# Side-chain edits in a nanobody against a bacterial sigma factor

The target is a bacterial RNA polymerase sigma factor of the sigma-70 family.

Target sequence: MIDEKILVWKFNRGSKDALRQLYEKYKDDLLGLAITLLRDRSLAEDVVHDVFVSFAGMTGSFRLNGTLKGYLSTCVANAARDRNRLRSRRDVGLDAAEGMQSDSGDPIEHAIDGEQSGRLTQLLGHIAYEQREVIVLHLHQEMRFKEIAEALGISINTAQSRYRYGLDKLRSIMNSMVTK

Starting nanobody, numbered sequentially along its chain: EVQLVESGGGLVQAGDSLRLSCTASGRTISTKSVAWFRQAPGKEREFVSVILPALGATDYADSVRGRFSISADSAKNTVYLQMNSLKPEDTAVYYCAVGRGLLNLVGPRESQFDHWGQGTQVTVSS

Modelled complex:
Amino acid sequence: MIDEKILVWKFNRGSKDALRQLYEKYKDDLLGLAITLLRDRSLAEDVVHDVFVSFAGMTGSFRLNGTLKGYLSTCVANAARDRNRLRSRRDVGLDAAEGMQSDSGDPIEHAIDGEQSGRLTQLLGHIAYEQREVIVLHLHQEMRFKEIAEALGISINTAQSRYRYGLDKLRSIMNSMVTK
Amino acid sequence: EVQLVESGGGLVQAGDSLRLSCTASGRTISTKSVAWFRQAPGKEREFVSVILPALGATDYADSVRGRFSISADSAKNTVYLQMNSLKPEDTAVYYCAVGRGLLNLVGPRESQFDHWGQGTQVTVSS
């Protein structure tokens, strides 16, 4: 089992195999993060691609401070937020939300989805982006609130408040949907 | 690391109930997802139920929906599977598995879970 620090060191020395291993290790995780934040697979794929292109361009100059997962998650979260802000300035309401929920649509994905398809993804669309962001970073990326605060440039109290209010909203929506 | 211990299996008759427990040690499950899978003799392991305790979100395989109920007790670091109206088709080894606290609930796959218990046998006689 190769230590992540060793892979980063090899990456910095130009090893394309080390870069490939780092990409394969994190690509699905980061895509899941981006999809959950943006609720648009095509846009999420663009974000993850751009983050890895930028990371690959740092060969020889990248200095790891903390964990690589934390660094890449921060990069994806910030790039996703930028893409969301750009999208929000062009969009005017429900059509943007429907477009995000409609997906680019892989026929295989539609065939697999079933009755429970997209329930959690749809629920996340009912909370503010800033609340969704903290929930996903904490629960999906397993980041501590201190790490989230640093990554997003907000106070720890703000991160915790966004998490609490976002979860309360999600629980309320889910309780109203439970068959009695 | 997290270790998972299942308990509560046994031999029962069709129509009976059983309650399975999955207790985690080493890490809290309150921010994780916990699932039950089962493997009948000669069959592939299949999804049974999942809970995301932070959200209170649950899902079930169609074959058990309405009969099985999953719950969590975060204070005991334990997840329960209440199995009612058991059928001979429910005979299997039941496995507890833990993954990330936020899952897409569209057909949870085995690859989404990093840690697995040893399994507990449930046998339902006709």

All structures and binding effects described here are predicted by computation rather than measured in a laboratory.

(1) Swapping in T31I, D59H and R100N is predicted to leave the nanobody a much weaker binder. In the starting design, T31 in CDR1 rests against the target's L139, while D59 in CDR2 has no stable partner. R100 in CDR3 forms a salt bridge with target D29 and a hydrogen bond to the H140 backbone, although it lies near the like-charged K69. Asparagine cannot keep that salt bridge, but the variant cannot be placed reliably, so the cause is uncertain. The starting design is kept.

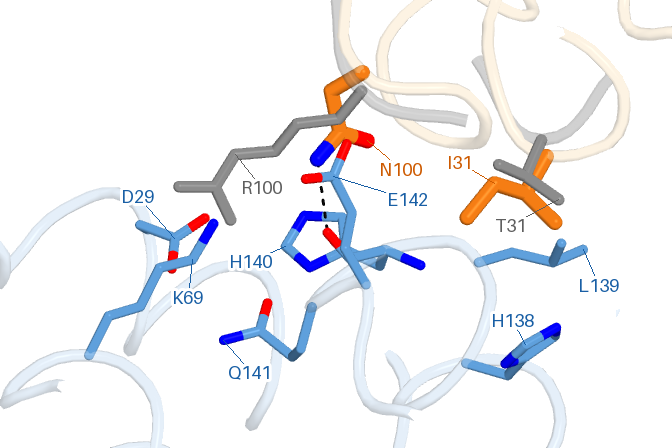
Binder edits R100N and T31I near target D29, L139 and H140, with old side chains in gray, new ones in orange and target residues in blue. In every panel, a dashed line is a polar contact in that particular model; the text follows the consensus of the predictions, so the two can differ.

(2) After L105Y and G107R, the binder is predicted to bind tighter than the starting design. Neither CDR3 position had a consistent contact before. Now Y105 grazes the target's M174, R107 has no stable partner, and the binder sits differently on the target. These sparse contacts do not explain the gain. The variant becomes the best design so far.

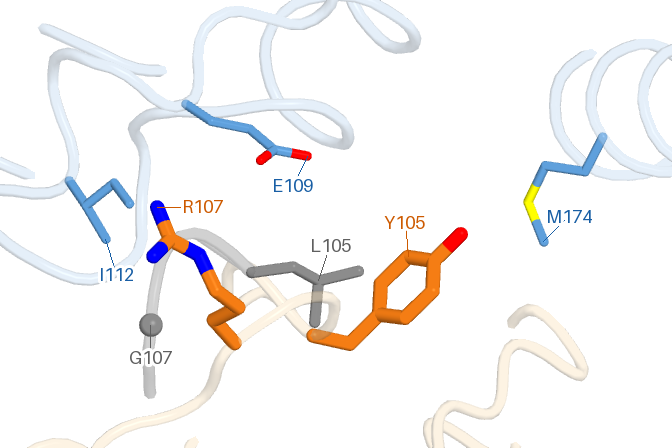
Binder edits L105Y and G107R with target E109, I112 and M174.

(3) Adding K32R, L55I and V106D greatly strengthens predicted binding. R32 in CDR1 keeps the lysine's salt bridge with target E142. In CDR2, the leucine lay against target L167 and L170, whereas I55 meets only L170. In CDR3, V106 merely brushed target E109 and R119, but D106 sits against R119 and hydrogen-bonds to its backbone. Binder Y105 also settles onto target R119 and L120. This firmer hold by CDR3 plausibly contributes, though no single edit can be credited. All three are carried forward.

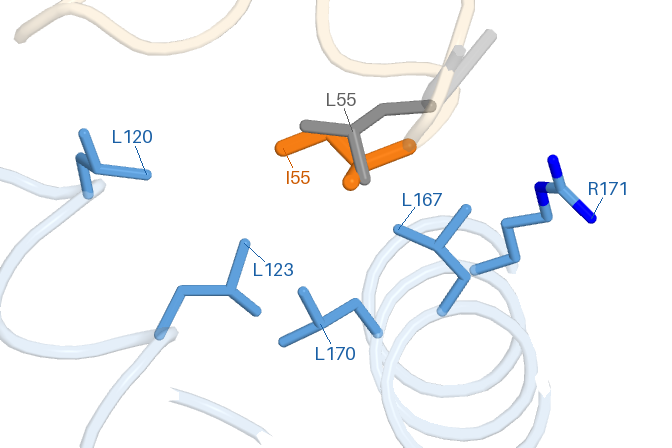
Binder edit L55I with target L120, L167 and L170.

(4) Swapping in I55F, Y105R and D106Q is expected to make a far weaker binder than the best design so far. The edits replace the isoleucine on target L170 and both residues lying against target R119. No dependable binding geometry emerges. One possibility is that losing an aromatic ring and a negative charge, while adding a positive charge, suits the surroundings of R119 poorly. The edits are dropped.

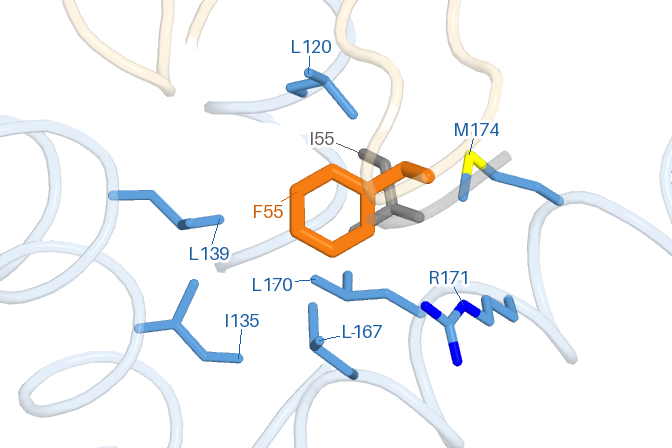
Binder edit I55F with target L120, L139, L167 and L170.

(5) After R32L, A54G and R100K, the binder is predicted to bind more loosely than the best design so far. L32 only skims target E142, where arginine made a salt bridge. G54 in CDR2 retains the backbone hydrogen bond to target R171 but lacks the methyl group that touched L139. K100 preserves the salt bridge with target D29 yet loses the hydrogen bonds that arginine makes to H140 and Q141 in the best design so far. Binder I55 gains contact with target L120, but Y105 leaves it and D106 loses its hydrogen bond. Several small losses appear to add up, and the variant is set aside.

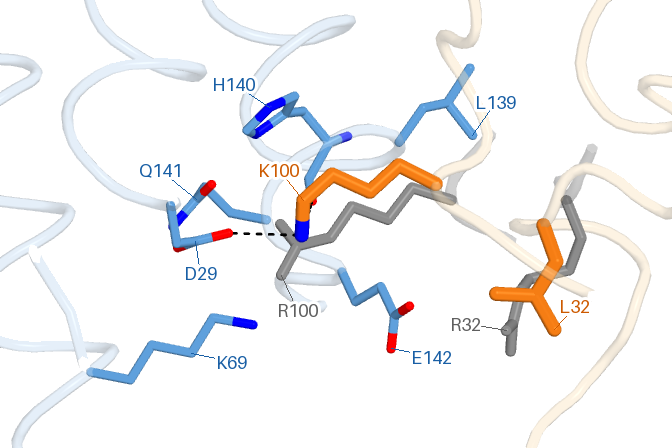
Binder edits R100K and R32L with target D29, H140, Q141 and E142.

(6) Together, A54Y, R100W and D106Y sharply weaken predicted binding. Large aromatic rings replace the small alanine beside target L139, the arginine paired with D29 and the aspartate against R119. The added bulk may be hard to accommodate, but the variant's position is too uncertain to show any clash. The best design so far stands.

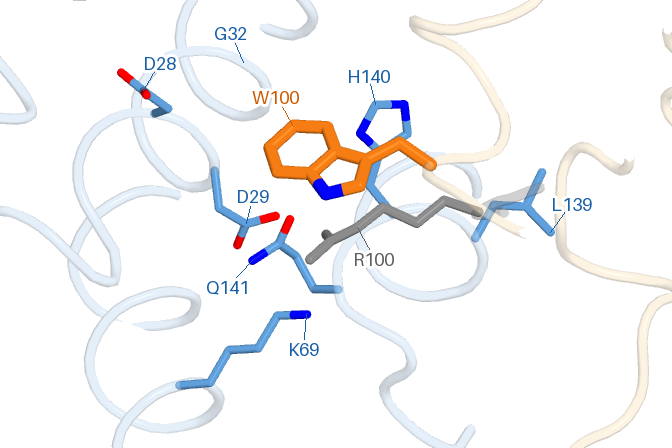
Binder edit R100W with target D29, K69 and H140.

(7) Swapping in I55T, Y105F and R109G is predicted to leave a much weaker binder. T55 still meets target L170, though with a smaller, more polar side chain. F105, lacking tyrosine's hydroxyl, keeps target L120 but loses R119. Glycine at CDR3 position 109 removes a salt bridge with target E115. The binder shifts, and its R100 loses hydrogen bonds to target H140 and Q141. New contacts from binder L102 and L103 apparently fail to compensate, and the edits are not kept.

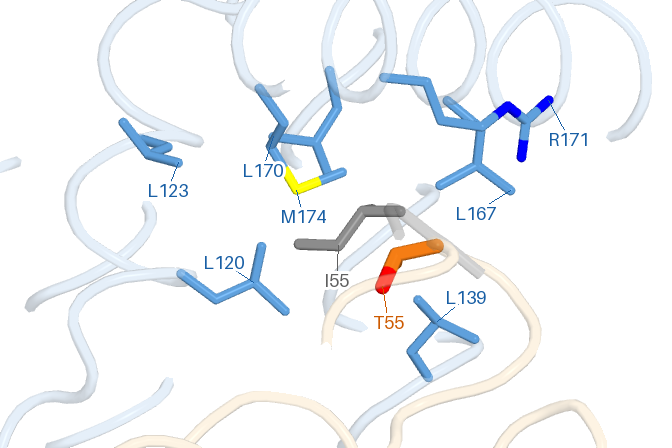
Binder edit I55T with target L120, L167, L170 and M174.

(8) After R100V, G101R and N104Y, the binder is expected to bind far more loosely than the best design so far. Valine gives up the arginine's polar contacts. G101 made a backbone-to-backbone hydrogen bond with target L139, and N104 lightly touched target E115, G118, L120 and T121. Much larger side chains at those two positions could crowd CDR3, but this is conjecture because no convincing complex is predicted. The variant is discarded.

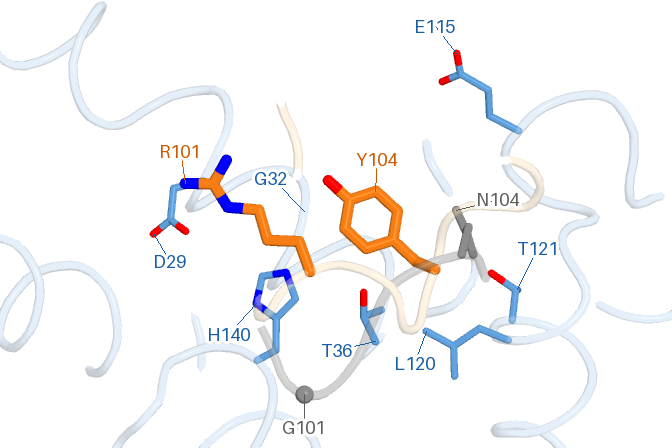
Binder edits N104Y and G101R laid onto the earlier design's pose, with target D29, E115, L120 and H140.

(9) The combination of I55F, R100K and L102R greatly weakens computed binding. In the best design so far, L102 in CDR3 nestles among target L120, I135, V136 and L139, where a charged arginine would be costly to bury. Phenylalanine also adds bulk beside target L170, and lysine offers fewer hydrogen-bond donors at binder position 100. The variant has no reliable placement to distinguish these explanations, and it is dropped.

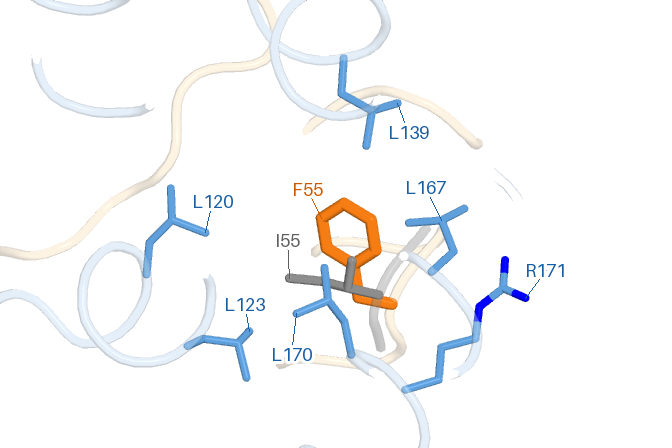
Binder edit I55F laid onto the earlier design's pose, with target L120, L167 and L170.

(10) Swapping in I55L, R100G and L103F is expected to give a much weaker binder. The restored L55 reaches target L120 and L167 as well as L170. F103 leans on target H140, whereas the leucine only grazed L120, and binder D106 gains contacts with L120. However, G100 makes only glancing contact in place of arginine's network. Binder G101 loses its backbone hydrogen bond with target L139, and L102 leaves I135 and V136. Two consecutive glycines may make CDR3 too flexible. The best design so far is unchanged.

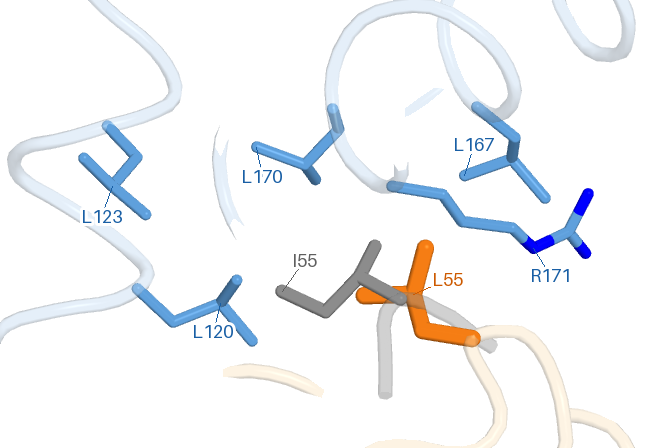
Binder edit I55L with target L120, L167 and L170.

(11) After T31F, A54W and R100H, the binder is predicted to bind much more loosely. F31 adds target Y163 to the existing L139 contact. W54 spreads over target L120, L139, L167 and L170 and keeps the backbone hydrogen bond to R171. H100 rests on target H140 without arginine's salt bridge or hydrogen bonds. The contacts do not settle which edit is responsible, but broader hydrophobic coverage is evidently no guarantee of a better prediction. None of the edits is retained.

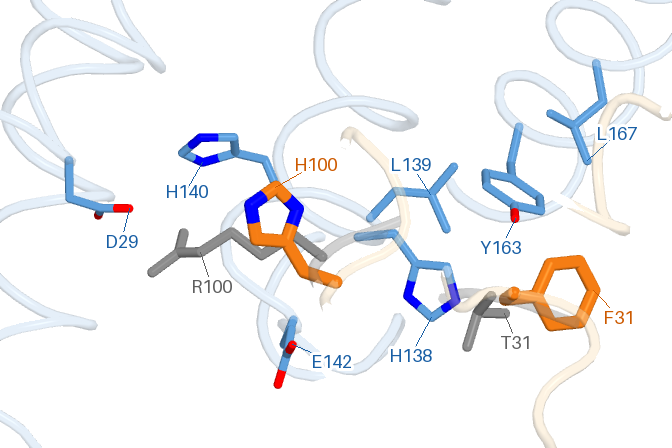
Binder edits R100H and T31F with target D29, L139, H140 and Y163.

(12) Introducing I55M, R100G and Y105D markedly weakens predicted binding. Methionine puts a more flexible chain beside target L170, glycine removes the side chain at binder position 100, and aspartate replaces the ring lying on target R119 and L120. A small charged group probably covers L120 poorly, although the variant's binding geometry is too uncertain to confirm this. The best design so far stays.

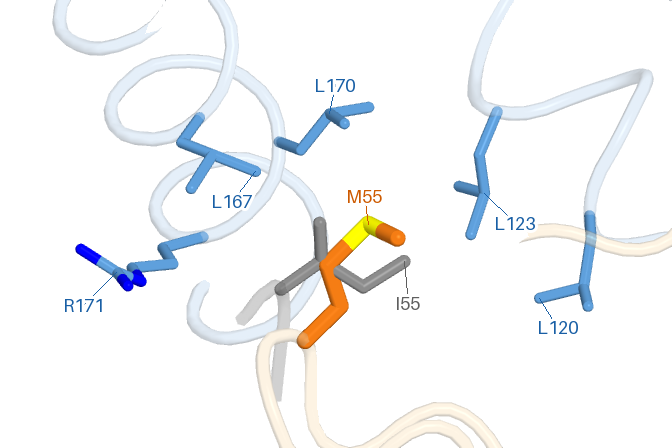
Binder edit I55M with target L120, L167 and L170.

(13) Swapping in R27Q, R100P and G101T is predicted to make the nanobody a stronger binder. Q27 in CDR1 gives up a salt bridge with target E142. P100 lies against E142 and abandons arginine's polar network, along with its unfavorable closeness to target K69. T101 keeps the backbone hydrogen bond with target L139, adds side-chain contact there and gains a backbone hydrogen bond to H140. Binder L102 leaves target L120, I135 and V136, while L103 meets G32 and forms backbone-to-backbone hydrogen bonds with R119 and L120. Proline and the β-branched threonine both restrict the backbone, so they may hold CDR3 in a shape that suits these bonds. Their separate effects are unknown. This variant becomes the best design so far.

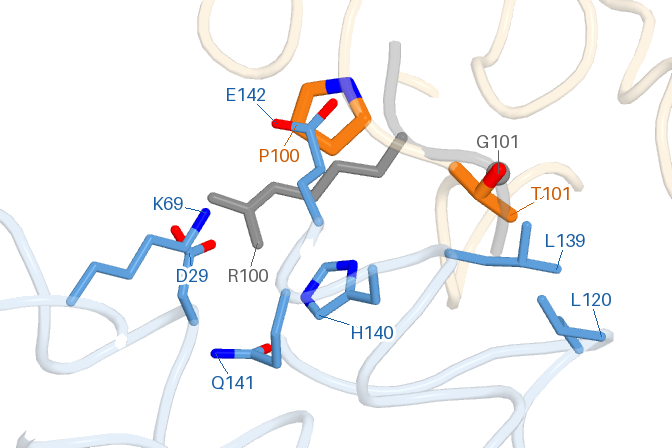
Binder edits R100P and G101T with target D29, L139, H140 and E142.

(14) After T101A and N104S, the binder is expected to bind far more loosely than the best design so far. A101 keeps both kinds of contact with target L139 but loses the hydrogen bond to H140. S104 brushes target G32 instead of the stretch from E115 to R119. The binder shifts, its A54 leaves target L139, and its L103 loses both the G32 contact and the hydrogen bond with R119. The two original side chains may help position CDR3, and both are retained.

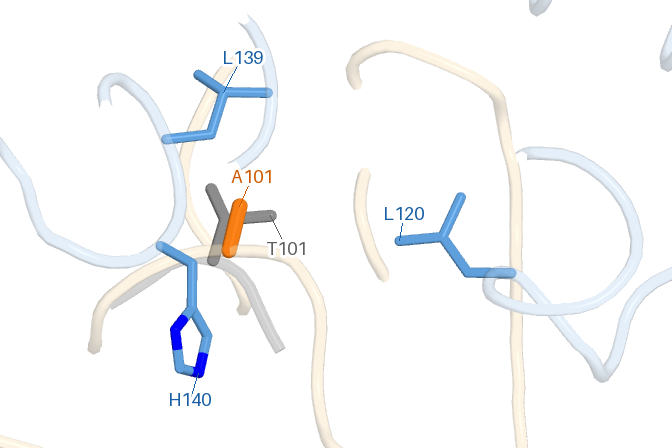
Binder edit T101A with target L120, L139 and H140.

(15) The set T101I, D106S and R109K weakens predicted binding. I101 is β-branched like threonine and contacts target L139 and H140, but both backbone hydrogen bonds disappear. S106 hydrogen-bonds to target R119 without aspartate's close fit, and K109 loses a faint contact with target E115. Binder N104 gains contact with target G118, but P100, L103 and R107 each lose an interaction. Branching alone may therefore be insufficient at position 101, though the other edits could share the blame. The variant is not kept.

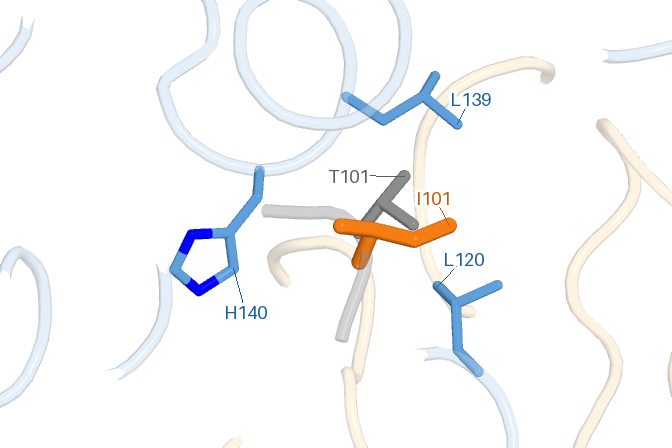
Binder edit T101I with target L120, L139 and H140.

The best design overall is variant 13, which is predicted to bind far more strongly than the starting nanobody and has a confidently modelled interface. It carries R27Q, K32R, L55I, R100P, G101T, L105Y, V106D and G107R.

Final sequence: EVQLVESGGGLVQAGDSLRLSCTASGQTISTRSVAWFRQAPGKEREFVSVILPAIGATDYADSVRGRFSISADSAKNTVYLQMNSLKPEDTAVYYCAVGPTLLNYDRPRESQFDHWGQGTQVTVSS

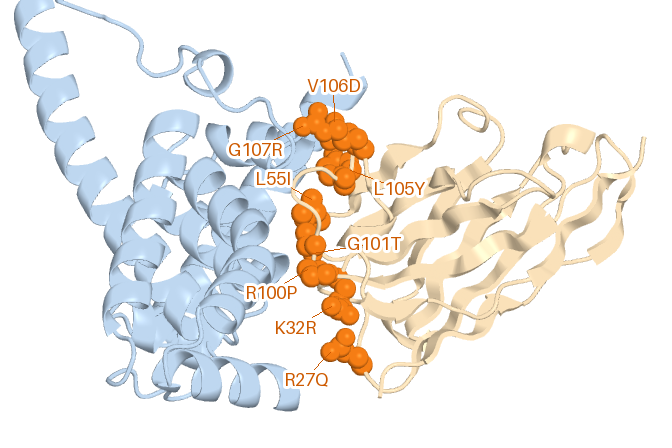
The whole final complex, with the target in pale blue, the binder in pale orange and side chains that differ from the start as orange spheres.

The predictions favor a CDR3 that combines backbone hydrogen bonds with well-fitted side chains. Binder P100 and T101 work as a pair beside target L139, H140 and E142. Arginine is the other workable choice at position 100, and every variant replacing it with anything but proline fares worse. Target R119 and L120 are met by binder L103, aromatic Y105 and acidic D106, while R107 hydrogen-bonds to the backbone of target G114 and S117.

Outside CDR3, the predictions favor small side chains at binder positions 31 and 54 against target L139, a positive charge at 32 for E142, and an aliphatic residue such as isoleucine at 55 for L170 and M174. They argue against large aromatics at binder positions 31, 54 and 55, a charge replacing L102 or Y105, and changes that cost CDR3 its backbone hydrogen bonds. Because every variant combines edits, these preferences are firmer for the combinations than for any single residue.